# Mutating an antibody against ribosomal protein uL18

The target is large ribosomal subunit protein uL18: MRRSSENKNSRRQIRHARVRARVSGTKEKPRLSVFRSLRNITVQLIDDTASKTLCQSGGKEVGKEKVENYSGKCAVAYLAGKKLAEKAKALGVTKAVFDRGGYQYHGRVAALAAGARDGGLEF

The starting antibody Fv, with its heavy chain (HC) and light chain (LC) each numbered sequentially, is: VH: EVQLVESGGGLVQPGRSLTLSCGASGFTFSLTSMHWVRQAPGKGLEWVSGILPIIGETGYADSVKGRFIISRDNAKNSLYLHMRSLTAEDTALYYCAKLPPIYSDDSDAFSYWGQGTLVTVSS VL: QSVLTQPPSVSAAPGQKVAISCSGSTSNIGGGGVSWYQQFPGTAPKLLLYDNNKRPSGIPDRFSGSKSGTSATLGITGLQTGDEAVYFCSTQKDGGIVYLFGGGTKLTVL

Modelled complex:
């Protein structure tokens, strides 16, 4: 009997490949790329024209600070997004194109987007 | 108290344009996914369009793609549907509907609906 | 036509129970949570169930839901004449922004 978690990741990768056909990053407006696991979340700003990661952030880099309206994994995701935006600002990057990685836009993915915007990134 | 109030419906000739509005209150509009759902007389529900908070991603039903444009104005707590090239098949009661805010633990479902605004496309 | 298939109608006597089915595919029901809406004539739809089997505040526990594979079921026990309505299932397509609705099932309580 096939495992549903294996099928979900394969379907996510197929959906992400279709999104990638329409979403590309540049140095001036890099691609904000999200990867979500059961326990963690990571995010990168990518210049696809140079095949280069400009900066990155994740749940491992952020503390357990309380965030208004967010709790648990969503609070971590919010802080990771905000941290990414701070790193982007230090590089002179203020704009990004959001790539939700084939994930549904809710929970941790949406919280990360909110944190990135509150940290100063424009989408 | 959550309120969604649609307006802008009416009688319009085929080929013409119309803009619907939805005024919202009682929730954090800027963090909420907003949608239009329509119901032709005596028929079922048809999802028409949606717009995500923050990143502003939009989606459209195949039947309206290229003719309708969804937009939002967070400063006015307002959702819009700009409809062009209307046909008799667009005749319906148009509902404004919302998902829970992105910080909510609730799963995505249309938790609140307006009462609808009627669009009649007739020669 | 509707991608989510529901029977057009069901009926039962007061006090009895019914099940309303909603059939989809791996790209919709198979990959996401199902919600159900109740609509009385002349009114907007009302959220009845979400995430397959969760009830919003104010919805009695005689309304229940389940999902198996690519199919979902709304169960109603202790039927009342006030339950006469049209019932719609809904889910996301491909985990994205697009939503799908079933064609609706008219419940008659005889």
């Amino acid at each position: 009997m096939r495992r549903s978690s294996e099928n979900k990741n394969s379907r996510r990768q197929i959906r992400h490949a279709r999104v990638r056909a329409r979403v590309s990053g540049t140095k001036e407006k890099p691609r904000l790329s999200v990867f979500r696991s059961l326990r963690n979340i990571t995010v990168q700003l990518i210049d696809d024209t140079a095949s280069k990661t400009l900066c990155q952030s994740g749940g491992k880099e952020v503390g357990k600070e309380k965030v208004e309206n967010y709790s648990g994994k969503c609070a971590v995701a919010y802080l990771a997004g905000k941290k990414l935006a701070e790193k982007a600002k230090a590089l002179g990057v203020t704009k990004a194109v959001f790539d939700r990685g084939g994930y549904q836009y809710h929970g941790r993915v949406a919280a990360l987007a909110a944190g990135a915007r509150d940290g100063g990134l424009e989408f | 108290e959550v309120q969604l109030v649609e307006s802008g419906g009416g009688l319009v000739q085929p080929g013409r344009s119309l803009t619907l509005s939805c005024g919202a209150s009682g929730f954090t509009f800027s963090l909420t996914s907003m949608h239009w759902v329509r119901q032709a007389p005596g028929k079922g529900l048809e999802w028409v369009s949606g717009i995500l908070p923050i990143i502003g991603e939009t989606g459209y039903a195949d039947s309206v793609k290229g003719r309708f444009i969804i937009s939002r104005d967070n400063a006015k707590n307002s959702l819009y549907l700009h409809m062009r090239s209307l046909t008799a098949e667009d005749t319906a009661l148009y509902y404004c509907a919302k998902l829970p805010p992105i910080y909510s633990d609730d799963s995505d479902a249309f938790s609140y609906w307006g009462q609808g605004t009627l669009v009649t496309v007739s020669s | 036509q509707s991608v989510l298939t529901q029977p057009p109608s069901v009926s039962a006597a007061p006090g009895q129970k019914v099940a309303i089915s909603c059939s989809g595919s791996t790209s919709n029901i198979g990959g996401g949570g199902v919600s159900w809406y109740q609509q009385f004539p002349g009114t907007a739809p009302k959220l009845l169930l979400y995430d397959n089997n969760k009830r919003p505040s104010g919805i009695p526990d005689r309304f229940s839901g389940s999902k198996s594979g690519t199919s979902a079921t709304l169960g109603i026990t202790g039927l009342q004449t006030g339950d006469e309505a049209v019932y719609f299932c809904s889910t996301q397509k491909d985990g994205g922004i697009v939503y799908l609705f079933g064609g609706g099932t008219k419940l008659t309580v005889l």

All structures here, and all gains, losses and neutral effects, are computed rather than measured.

## Step 1: HC I102P

HC Ile102, in CDR-H3, rests against target Ala110. Is proline expected to improve, impair or maintain binding?

It is predicted to impair binding severely, and no reliable bound structure emerges. Proline restricts the backbone and removes its NH, which this loop may not accommodate in its present surroundings.

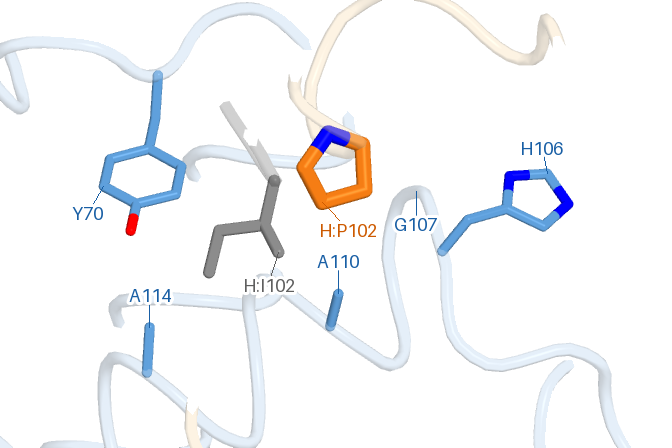
HC I102P, with the old side chain gray, the new one orange and target residues, including Ala110, blue. Dashes in these pictures mark polar contacts in a single prediction; a bond that most other predictions lack is treated as absent in the text.

## Step 2: HC I54V/D108N, LC G31A

HC Ile54, in CDR-H2, nestles among target Ala113, Ala114, Arg117 and Phe123. HC Asp108 grazes target Tyr105 and His106, while LC Gly31 has no steady partner. Are these mutations worth making?

Not for binding: little change is expected, so they are dropped. Valine keeps the same neighbors, suggesting that a smaller hydrophobic side chain fits. Added hydrogen bonds, including HC Asn108 to target His106, bring no net benefit.

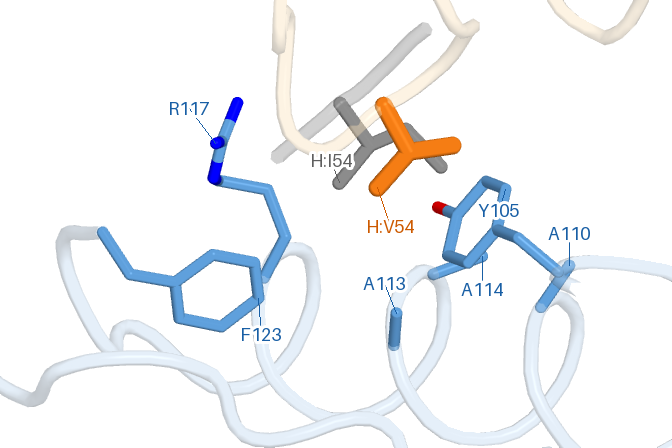
HC I54V beside target Ala113, Ala114, Arg117 and Phe123.

## Step 3: HC L31M/L52F

HC Leu31, in CDR-H1, brushes target Tyr70 and Arg117, and HC Leu52 lies against target Tyr105. Would you expect these mutations to destabilize the complex?

Yes, it is likely much less stable, with no dependable binding geometry predicted. Phenylalanine may crowd target Tyr105, though the methionine could also be responsible.

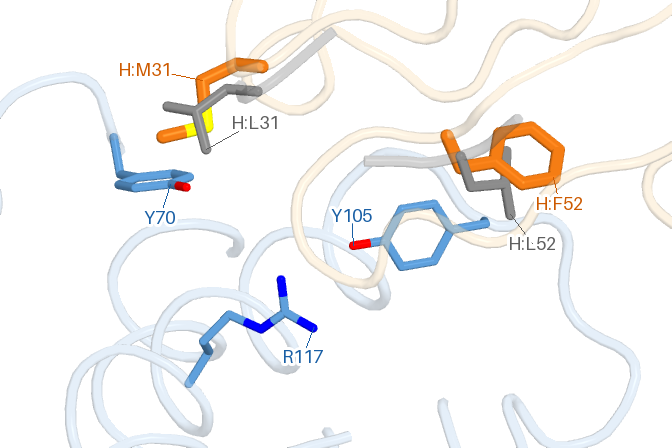
HC L31M/L52F with target Tyr70, Tyr105 and Arg117.

## Step 4: LC D94N

LC Asp94, in CDR-L3, hydrogen-bonds through its backbone to target Arg15. How does asparagine fare against the working design, still the starting sequence?

It is predicted to fare far worse, leaving the antibody's placement uncertain. A backbone bond alone doesn't explain this, but the negative charge may matter near an arginine-rich surface.

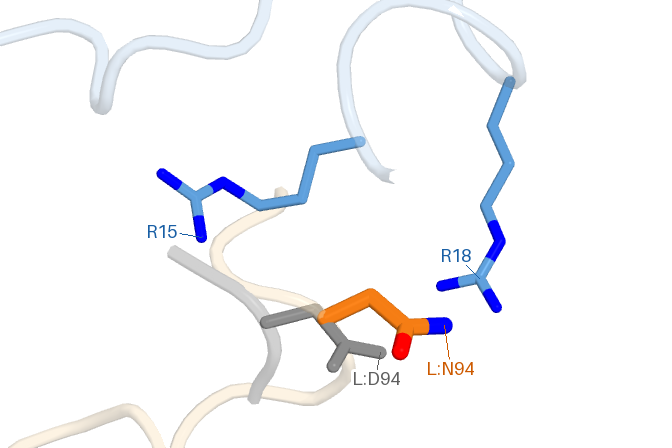
LC D94N near target Arg15 and Arg18.

## Step 5: LC G31S/Q92D

LC Gly31, in CDR-L1, makes no lasting contact, and LC Gln92, in CDR-L3, hydrogen-bonds to target Gln104. Is this pair expected to strengthen, weaken or preserve binding?

It is predicted to strengthen binding, and both mutations enter the working design. LC Asp92 keeps the hydrogen bond, and LC Ser31 just reaches target Arg11. The backbones of LC Asp94 and Gly95 now bond to target Arg100, and the bond to target Arg15 is lost. HC Glu57 gains a salt bridge to target Arg22. Extra negative charge plausibly suits this basic target, but neither mutation is tested alone.

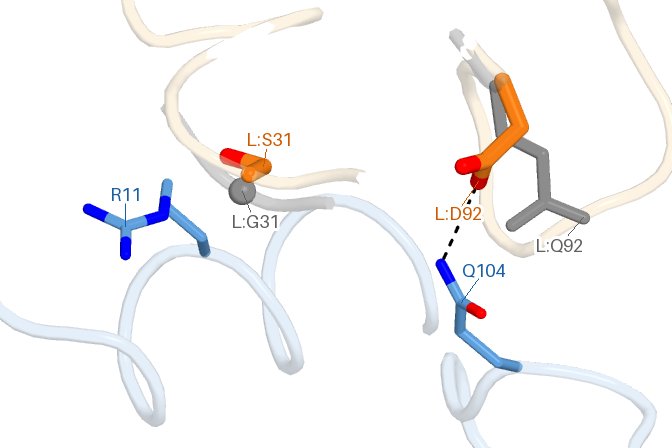
LC G31S/Q92D with target Arg11 and Gln104.

## Step 6: HC S107K

HC Ser107, in CDR-H3, has no consistent contact with the target. Is lysine worth a try?

Probably, yes. A gain in binding is predicted, and the lysine stays. It only skims target His106, so the contacts don't explain the gain.

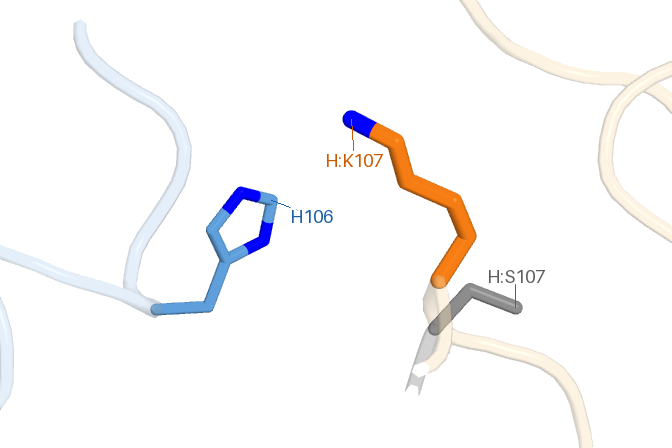
HC S107K beside target His106.

## Step 7: HC I55F

HC Ile55, in CDR-H2, sits among target Phe98, Arg100, Tyr105 and Phe123. Would phenylalanine destabilize the complex?

Yes, likely by a lot, and no convincing complex is modelled. An aromatic neighborhood need not have room for another ring, and this one probably favors isoleucine's shape.

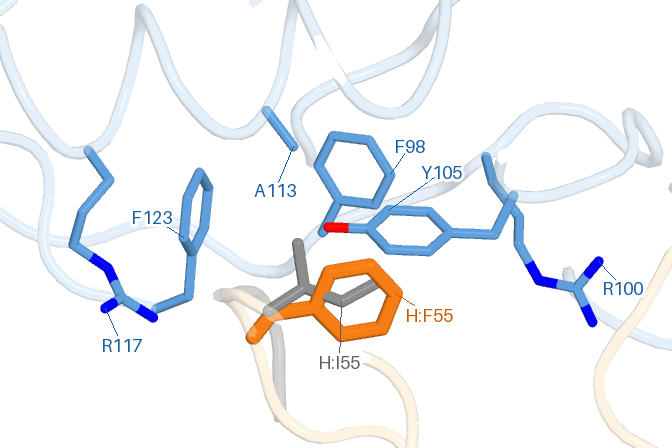
HC I55F among target Phe98, Arg100, Tyr105 and Phe123.

## Step 8: HC P53V/I55L

HC Pro53 leans on target Tyr105 and hydrogen-bonds to it through the backbone, while HC Ile55 occupies the adjoining aromatic patch. How does this variant compare with the working design?

It fares far worse in the prediction, with no settled binding mode. Leucine's different branching may fit poorly, or valine may distort CDR-H2. The two effects can't be separated.

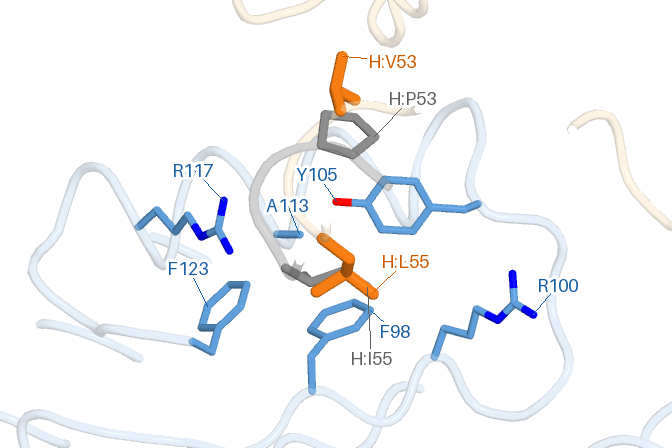
HC P53V/I55L with target Phe98, Tyr105 and Phe123.

## Step 9: HC P53A/D108P, LC G32N

HC Pro53 contacts target Tyr105, HC Asp108 lightly meets target Tyr105 and His106, and LC Gly32 has no regular partner. Does predicted binding rise, fall or hold?

It is expected to rise, and all three mutations carry forward. HC Ala53 gives up the packing but keeps the backbone bond. HC Pro108 settles against target Gln104 and His106, and LC Asn32 grazes that glutamine. Closer CDR-H3 packing may help, though the credit belongs to the group.

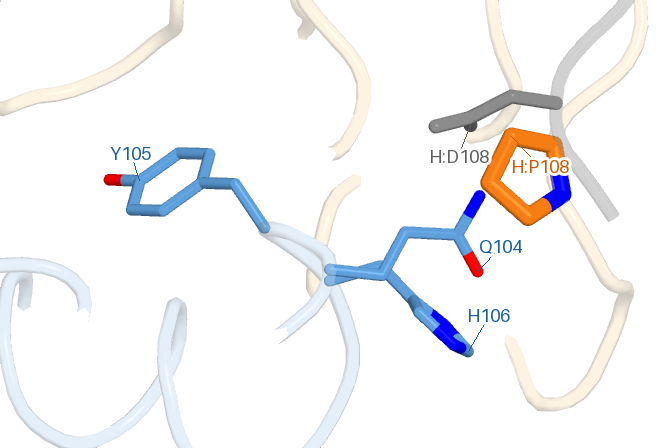
HC D108P beside target Gln104, Tyr105 and His106.

## Step 10: HC E57Y/Y103R

HC Glu57, in CDR-H2, forms salt bridges with target Arg22 and Arg100. HC Tyr103, in CDR-H3, lies on target Asn69 and Tyr70. Is replacing them worthwhile?

Probably not, as binding is predicted to fall sharply. HC Tyr57 hydrogen-bonds to the backbone of target Phe98, and HC Arg103 keeps the old tyrosine's neighbors. Losing the salt bridges while adding positive charge is a plausible cause.

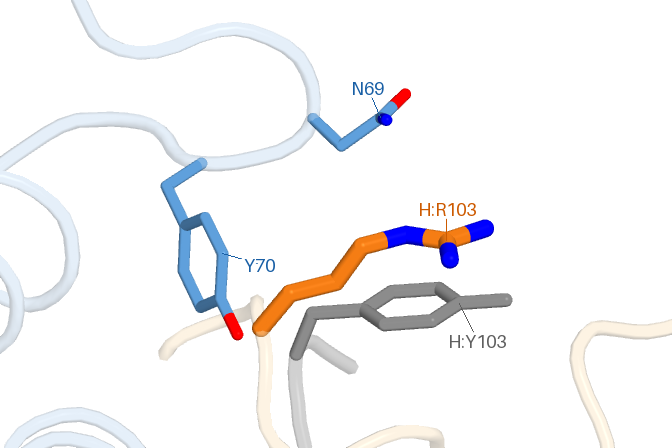
HC Y103R with target Asn69 and Tyr70.

## Step 11: HC I54T

HC Ile54 touches target Ala113, Ala114, Arg117 and Phe123, and its backbone bonds to the arginine. Would you expect threonine to destabilize the complex?

Yes, a large loss of stability is predicted. The backbone bond survives, but contact with target Ala114 and Phe123 disappears. Similarly shaped valine keeps both in step 2, which points to threonine's polar hydroxyl as the problem.

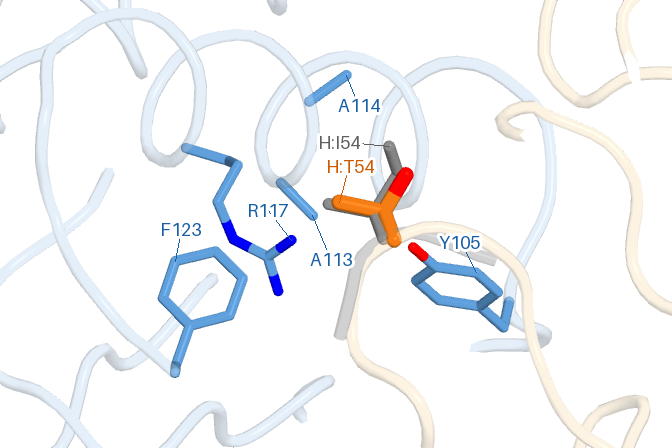
HC I54T among target Ala113, Ala114, Arg117 and Phe123.

## Step 12: HC Y103E/P108V, LC D94I

HC Tyr103 rests on target Asn69 and Tyr70, HC Pro108 meets target Gln104 and His106, and LC Asp94 brushes target Arg100. How does this trio of mutations fare?

It is predicted to do far worse, and yields no trustworthy bound structure. An aromatic ring, a loop constraint and a CDR-L3 charge vanish together, and any of them could matter.

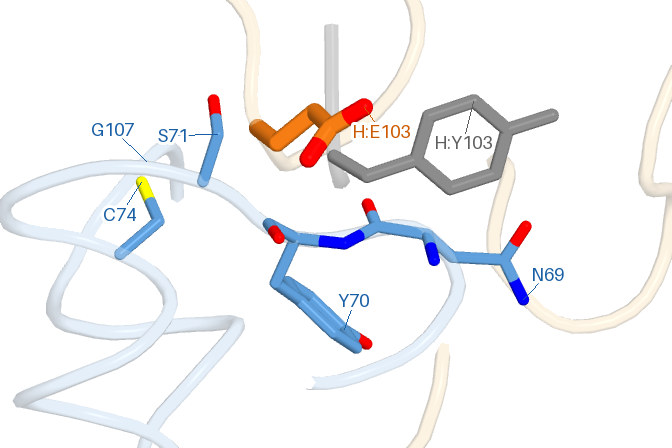
HC Y103E near target Asn69, Tyr70 and Ser71.

## Step 13: HC I102P

HC Ile102 still sits against target Ala110. In the current working design, is proline expected to improve, impair or maintain binding?

It is predicted to improve binding, and it is kept. HC Pro102 touches target Ala110 and Ala111. HC Ser30 gains hydrogen bonds to target Arg117, and HC Tyr103 pairs backbone to backbone with target Ser71. This reverses step 1, perhaps because the mutations accepted since then favor a loop shape that proline can hold.

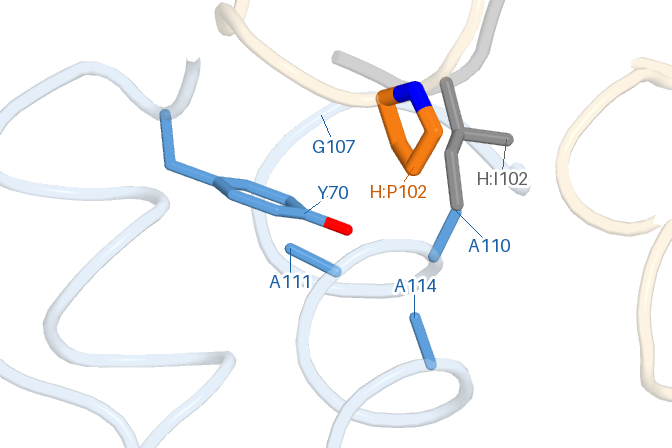
HC I102P beside target Ala110, Ala111 and Ala114.

## Step 14: HC Y103K/K107D, LC D92L

HC Tyr103 engages target Asn69, Tyr70 and Ser71. HC Lys107 now lies along target His106, and LC Asp92 hydrogen-bonds to target Gln104. Are these swaps worth it?

Probably not, since weaker binding is predicted. HC Lys103 merely skims target Cys74, HC Asp107 grazes target Gln104, and LC Leu92 meets that glutamine without a hydrogen bond. HC Ser30 also releases target Arg117. These losses seem to outweigh the contacts gained elsewhere.

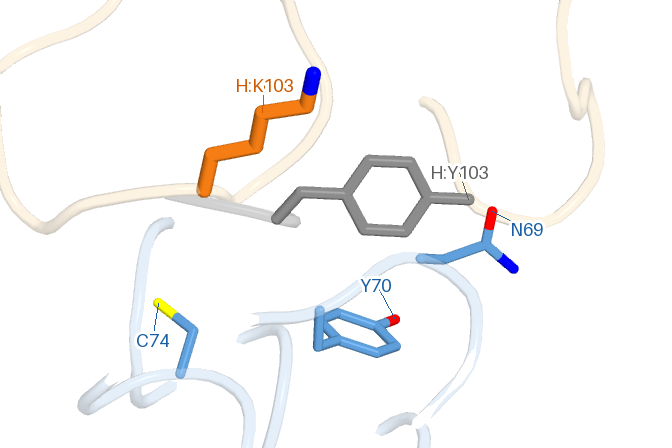
HC Y103K with target Asn69, Tyr70 and Cys74.

## Step 15: HC P102F, LC G95W/G96V

HC Pro102 contacts target Ala110 and Ala111. In CDR-L3, the backbone of LC Gly95 bonds to target Arg100 and Tyr105, while LC Gly96 has no steady partner. Would larger residues destabilize the complex?

Yes, it is predicted to be greatly destabilized. HC Phe102 additionally reaches target Tyr70, His106 and Ala114, and LC Trp95 lies against target Arg15 and Gln104. Yet hydrogen bonds to target Ser71, Tyr105 and Arg117 are lost, suggesting that the added bulk shifts the loops out of place.

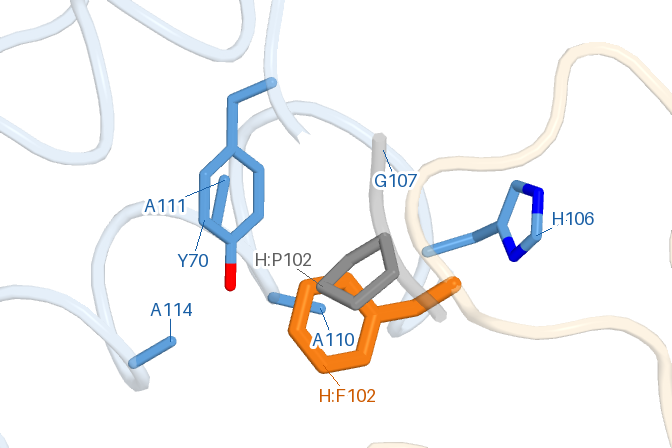
HC P102F among target Tyr70, His106, Ala110 and Ala111.

## What uL18 wants from a binder

The best design comes from step 13 and is predicted to bind far better than the start, with a confidently modelled interface. It carries HC P53A/I102P/S107K/D108P and LC G31S/G32N/Q92D.

Its sequence is: VH: EVQLVESGGGLVQPGRSLTLSCGASGFTFSLTSMHWVRQAPGKGLEWVSGILAIIGETGYADSVKGRFIISRDNAKNSLYLHMRSLTAEDTALYYCAKLPPPYSDDKPAFSYWGQGTLVTVSS VL: QSVLTQPPSVSAAPGQKVAISCSGSTSNIGSNGVSWYQQFPGTAPKLLLYDNNKRPSGIPDRFSGSKSGTSATLGITGLQTGDEAVYFCSTDKDGGIVYLFGGGTKLTVL

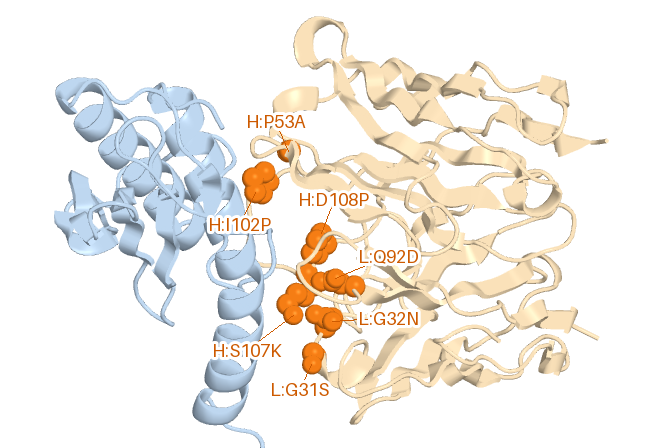
The final complex, with the target pale blue, the antibody pale orange and mutated side chains as orange spheres.

The predictions favor aliphatic side chains in CDR-H2. HC Leu52, Ile54 and Ile55 cover the patch around target Phe98, Tyr105 and Phe123, while acidic HC Glu57 pairs with target Arg100.

In CDR-H3, they favor compact HC Pro102 against the target's helical alanines, though only alongside the earlier mutations, and aromatic HC Tyr103 on target Asn69 and Tyr70. HC Lys107 and Pro108 meet target His106, and HC Asp105 forms a salt bridge with target Arg108.

Polar contacts complete the interface. HC Ser30 bonds to target Arg117, LC Ser31 to target Arg11, LC Asn32 and Asp92 to target Gln104, and the LC Gly95 backbone to target Arg100 and Tyr105.

Single mutations argue against polarity at HC 54, an aromatic ring at HC 55 and neutralizing LC Asp94. Combined mutations suggest, less firmly, keeping HC Glu57 and Tyr103 and avoiding bulk that adds contact at the expense of hydrogen bonds.